The target is the sulfurtransferase complex subunit TusC from Oceanospirillaceae.

Target sequence: MNSPKNILLMSRRAPYGSSAARDLLDIALTCSVFEQNVALLLLDDGVLQLLANQDPQVIQQKNLNSLQSSLSLYDIEKIYIDADALEHHGLSHSELHIPVTLLTKIEISQLIANSDIVLTV

Starting minibinder: GPEIVDLDFLFRAVYDKENGRIIFPDPDGGVTVYDLDPDEDFTDDDYEEYIRQYMRDVVAEILQ

Structure prediction before any mutation:
């Protein structure tokens, strides 16, 4: 029996004015259907995708947060954030609404090198 | 090293409503054109679903 491959999904796109955050989740769920090991890495403006919805009347943001919260049901629990990107935006770890692991640039390089396939979204 | 696939080209697709077509930039610098059925009502929501399904198909092919 072949071992599952390590798939890394990388996203640098902000969630505003586009379907970027939803596209990332669609790809992640597709990879999970193929029973591979899926990790997410958010860089640059991509870190903004995981901000908690602070306005409960914004239906699109509420639906996105709900979908993101369900990732663990699909065994997608490796969710990584570029610590430098978070700092660049003046954000703290506590402002993200799901559990994530902050990585340094060196740790990001190691994550990429240890992946079988990297999909940039 | 890992196999690296850039899916950014999918997000550069253009919905050309005037001519009833969808234009995808190819990875090699060309374009691929899909002509829409002029007898069917094709909306912006239909376009978004088409792009999402196309993206899923591309991912499925990569993972084979």

All structures and effects described here are computed rather than measured, with each outcome resting on an assessment of the predicted interface.

## Candidate 1: Glu3Gln

Glu3Gln is predicted to be tolerated, with no real change, and is not kept. This position in the binder's first strand hydrogen-bonds to target Asp116 and Val118 before and after. The bonds join backbone to backbone, which probably explains why the side chain's charge matters little.

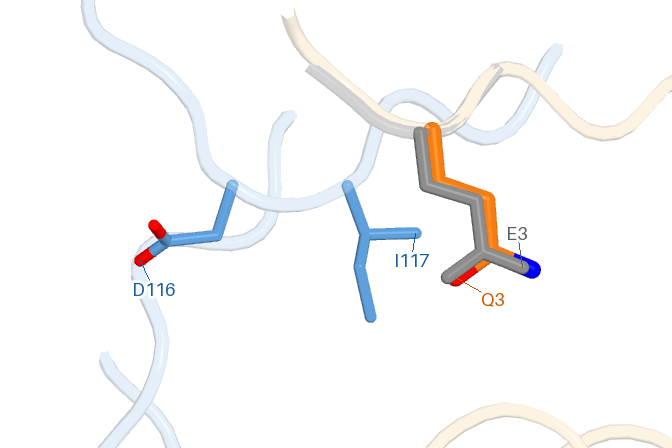
Glu3Gln beside target Asp116 and Ile117, with the old side chain gray, the new one orange and target residues blue. Only one of the repeated predictions is pictured each time, with dashes for its possible hydrogen bonds; some don't hold up in repeat predictions, and the text doesn't count them.

## Candidate 2: Glu3Gln + Asp8Thr + Ala60Ile

This combination has a positive predicted effect and becomes the working design. In the binder's first helix, Asp8 only grazes target Thr120, whereas Thr8 rests against Thr120 and Val121. In the second helix, Ile60 keeps alanine's contact with target Phe34 and adds Thr30. Meanwhile, binder Val59 leaves Thr30, and binder Asp6 loses its hydrogen bond to Thr120. Since Glu3Gln alone is neutral, the added packing is the likelier cause, though positions 8 and 60 cannot be separated.

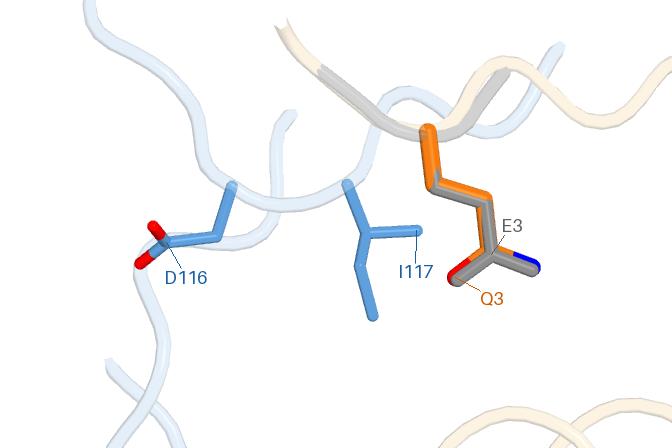
Glu3Gln near target Asp116 and Ile117.

## Candidate 3: Val5Ser + Thr8Tyr + Arg56Ser

Together, these mutations are predicted to be severely damaging. In the working design, Val5 lies against target Leu119, Thr8 against Thr120 and Val121, and Arg56 forms a salt bridge with Asp26. The candidate cannot be placed reliably on the target, so lost packing, crowding by tyrosine and a missing charge pair are only possible explanations.

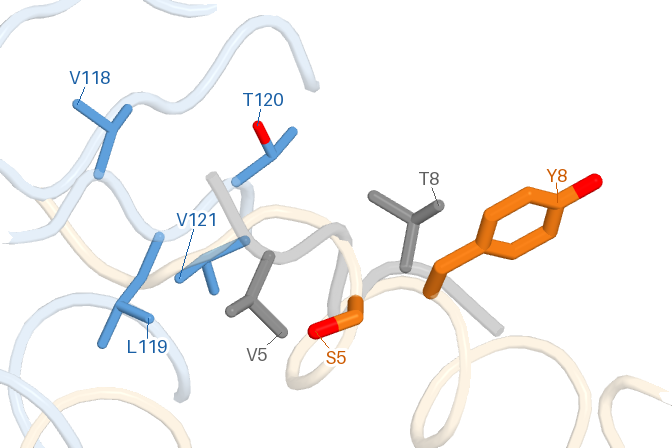
Thr8Tyr and Val5Ser laid onto the earlier pose, beside target Val118 through Val121.

## Candidate 4: Pro2His + Gln64Val

The predicted effect of this pair is negative. Pro2, in the binder's opening loop, sits on the nonpolar target residues Ile112 and Val118, while histidine meets Asp116 instead. Position 64 makes no lasting contact either way, which suggests, without proving, that the lost hydrophobic packing is responsible.

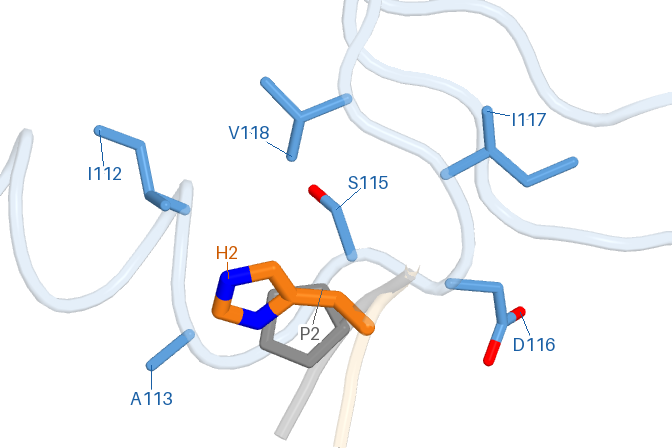
Pro2His with target residues including Ile112, Asp116 and Val118.

## Candidate 5: Glu48Phe

Glu48Phe is predicted to be neutral, and the working design stands. Neither residue at this second-helix position engages the target steadily, so the ring apparently has nothing to add.

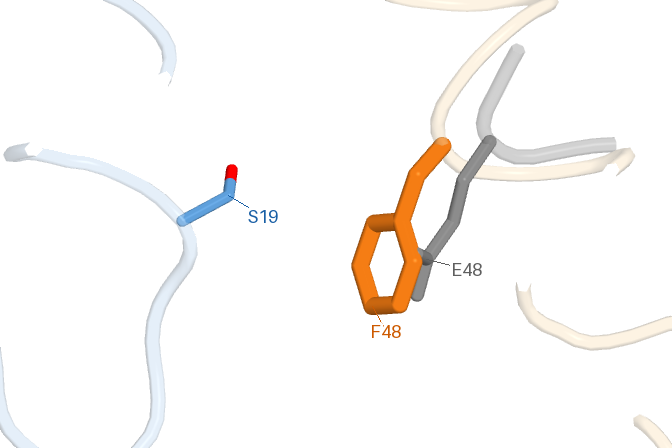
Glu48Phe shown with target Ser19.

## Candidate 6: Val5Asp

Val5Asp is predicted to be damaging. The binder strand retains its backbone hydrogen bonds to target Val118 and Thr120, as well as its contact with Leu119. The likely cost is chemical: a carboxylate against leucine gives up water without gaining a polar partner.

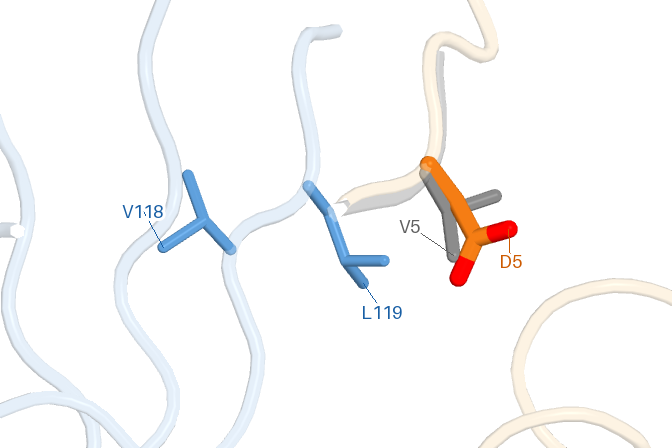
Val5Asp next to target Val118 and Leu119.

## Candidate 7: Ile4Val

Ile4Val is predicted to be tolerated but brings no gain, so it is set aside. In the binder strand, valine settles against target Val118, which isoleucine only brushes. A closer contact need not make a better design.

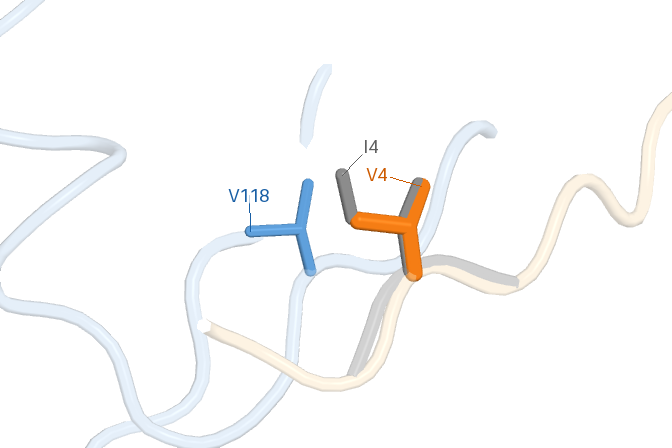
Ile4Val beside target Val118.

## Candidate 8: Leu7Glu + Thr8Arg + Arg56Met

For this trio the predicted effect is strongly negative, and no dependable binding arrangement emerges. Charges replace binder Leu7, which covers target Leu119, and binder Thr8, which meets Thr120 and Val121. Methionine also cannot reproduce the salt bridge from Arg56 to target Asp26. Any of these could contribute.

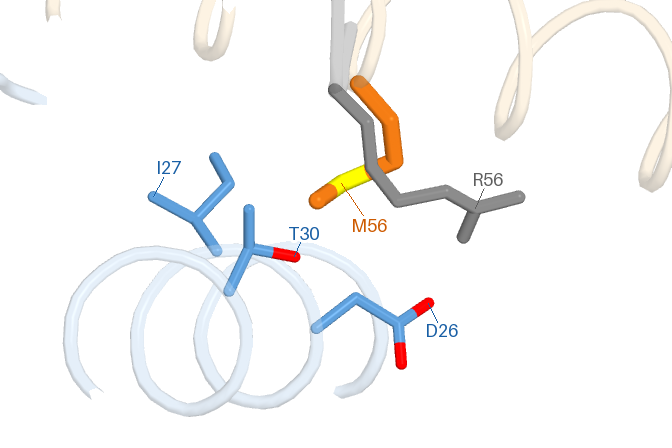
Arg56Met with target Asp26, Ile27 and Thr30.

## Candidate 9: Asp6Leu

Asp6Leu is predicted to be highly damaging. Aspartate in this strand position scarcely reaches target Thr120. Leucine presses against it, and binder Thr8 loses its own packing there. Leucine may be displacing a useful neighbour, although that exchange hardly explains so large a loss.

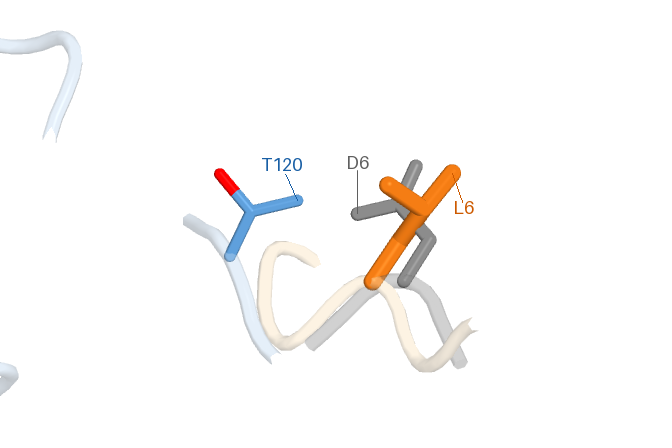
Asp6Leu next to target Thr120.

## Candidate 10: Phe11Asp

Phe11Asp is predicted to be advantageous and is carried forward. In the binder's first helix, phenylalanine lies among target Arg13, Asp23 and Val121. Aspartate trades this packing for a salt bridge with Arg13, which binder Thr8 now also touches. This largely charged patch seems to prefer a polar partner to a hydrophobic ring.

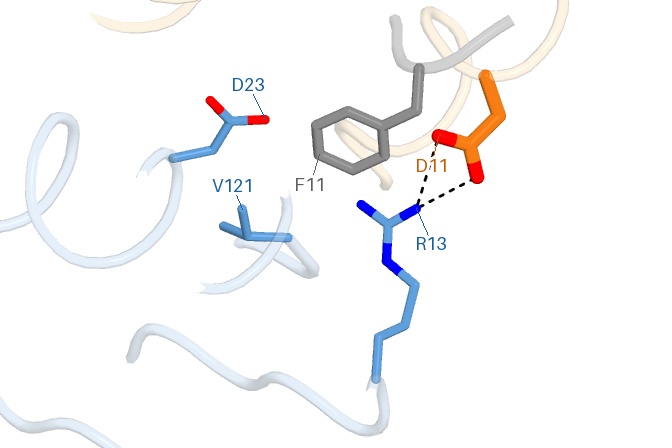
Phe11Asp among target Arg13, Asp23 and Val121.

## Candidate 11: Ile4Tyr + Asp6His + Arg52Ser

The combined predicted effect is negative. Binder Tyr4 gains packing with target Ile112 and Val118, and His6 hydrogen-bonds to Thr120. Shortening Arg52 in the second helix removes a like charge near target Arg22, but sacrifices a salt bridge with Asp23 and contact with Asp26. Binder Thr8 also leaves Arg13. The losses may outweigh the gains, but no single mutation can be blamed.

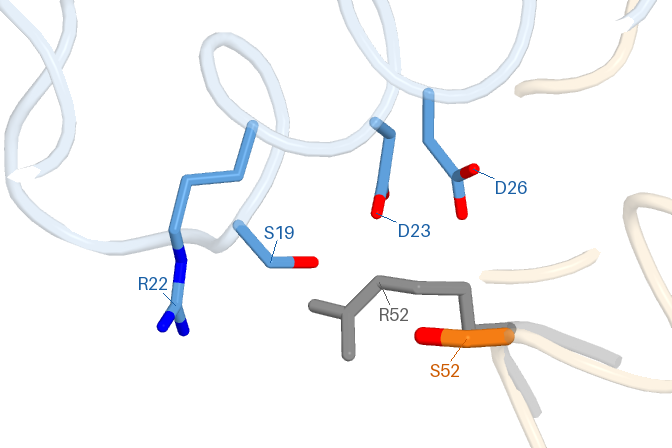
Arg52Ser with target Ser19, Arg22, Asp23 and Asp26.

## Candidate 12: Met55Lys

Met55Lys has a positive predicted effect and joins the working design. Methionine in the second helix lies against target Asp23 and Ile27. Lysine gives up Ile27 but adds a salt bridge to Asp23 and a hydrogen bond to Ser19, plausibly a better match for this acidic spot.

Elsewhere, binder Thr8 gains a backbone hydrogen bond with target Thr120, Asp11 reaches target Ser18, and Val59 exchanges target Leu119 for Thr30. The improvement comes even though target Asp26 loses its packing with binder Arg52 and its salt bridge with binder Arg56.

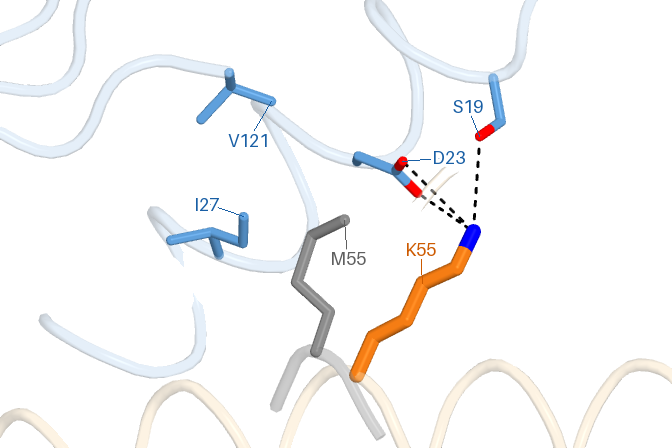
Met55Lys amid target Ser19, Asp23, Ile27 and Val121.

## Candidate 13: Ile4Val + Asp11His

This pair is predicted to be advantageous, and both mutations are kept. Binder His11 gives up aspartate's salt bridge to target Arg13 and its contact with Ser18. It instead nestles against Ala20, Asp23 and Val121 and hydrogen-bonds to Asp23, while binder Thr8 leaves Arg13.

Position 4 only skims target Val118 either way, and Ile4Val is neutral in an earlier background, so histidine is the probable contributor. Its polar ring may combine packing like phenylalanine's with the hydrogen bonding this patch invites.

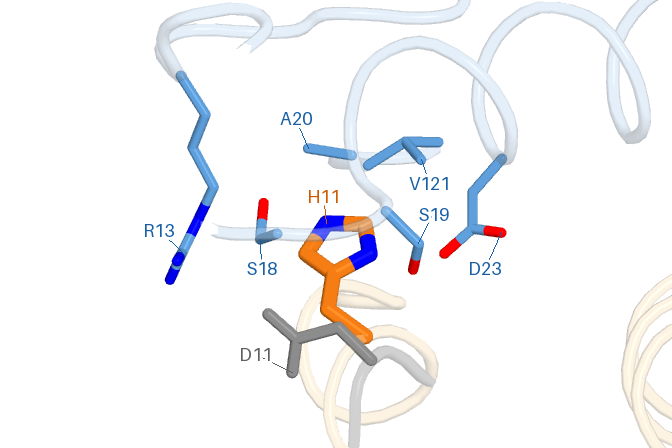
Asp11His with target residues including Arg13, Ala20, Asp23 and Val121.

## Candidate 14: Glu48Phe

On the current working design, Glu48Phe is predicted to be damaging. Position 48 still has no stable target partner, but binder Ile62 loses contact with target Ile117. The link is unclear, yet the result shows that a mutation tolerated in one background can be costly in another.

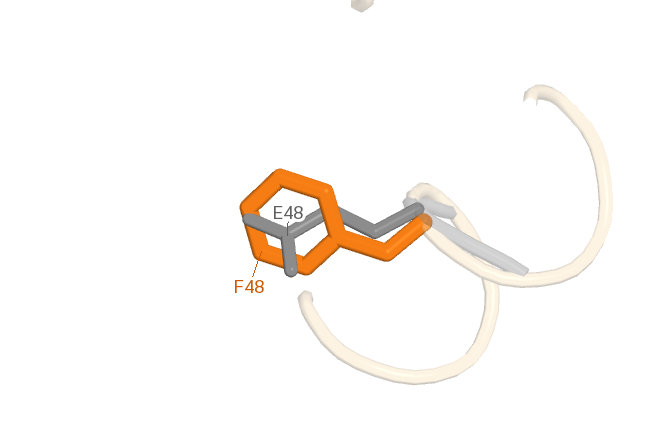
Glu48Phe, with no target residue near enough to draw.

## Candidate 15: Leu36Val + Glu48Phe + Glu61Lys

These mutations have a negative predicted effect. Neither binder loop position 36 nor helix positions 48 and 61 touch the target consistently, before or after, so the contacts offer no explanation. Glu48Phe, unfavorable by itself in this background, may be sufficient.

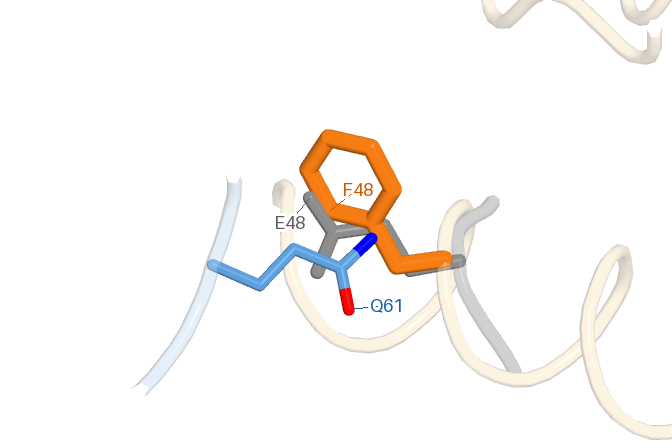
Glu48Phe shown with target Gln61.

## Candidate 16: Leu7Ser

Leu7Ser is predicted to be severely damaging. In the loop after the binder's first strand, serine keeps the backbone hydrogen bond to target Thr120 and adds another through its side chain, but no longer covers Leu119. Binder Ile62 and Leu63 also lose target Ile117 and Phe34, respectively, although Leu63 gains a hydrogen bond to target Lys5. The new polar bonds apparently cannot replace the hydrophobic packing.

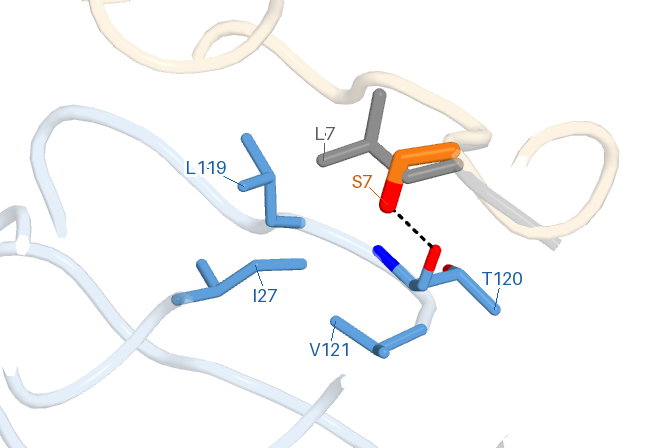
Leu7Ser with target Ile27, Leu119, Thr120 and Val121.

## What the target favors

The best design is candidate 13, predicted to be far better than the start and modelled with a confident interface. It carries Glu3Gln + Ile4Val + Asp8Thr + Phe11His + Met55Lys + Ala60Ile.

Final sequence: GPQVVDLTFLHRAVYDKENGRIIFPDPDGGVTVYDLDPDEDFTDDDYEEYIRQYKRDVVIEILQ

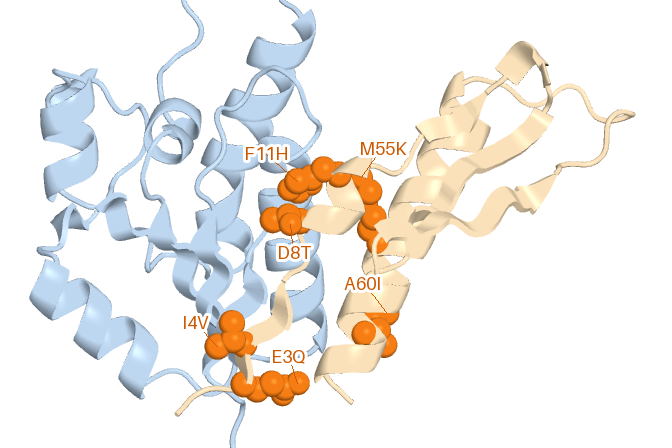
The final complex, with the target pale blue, the binder pale orange and side chains that differ from the start as orange spheres.

The predictions favor a binder that pairs its backbone with target Asp116, Val118 and Thr120, here through positions 3, 5, 7 and 8. Nonpolar side chains support that pairing: Pro2 against target Ile112 and Val118, and Val5 and Leu7 over Leu119. Compact Thr8 fits alongside. From the binder's second helix, the aliphatic Val59, Ile60, Ile62 and Leu63 cover a surface that includes target Ile27, Phe34 and Leu119.

Around target Asp23, the predictions prefer side chains that both pack and make polar bonds, namely histidine at 11 and lysine at 55. They tolerate conservative changes at 3 and 4. They disfavor aspartate at 5, leucine at 6, serine at 7 and, in the final background, phenylalanine at 48. Replacing Pro2, Thr8, Arg52 or Arg56 also looks risky, though that evidence comes only from combined mutations.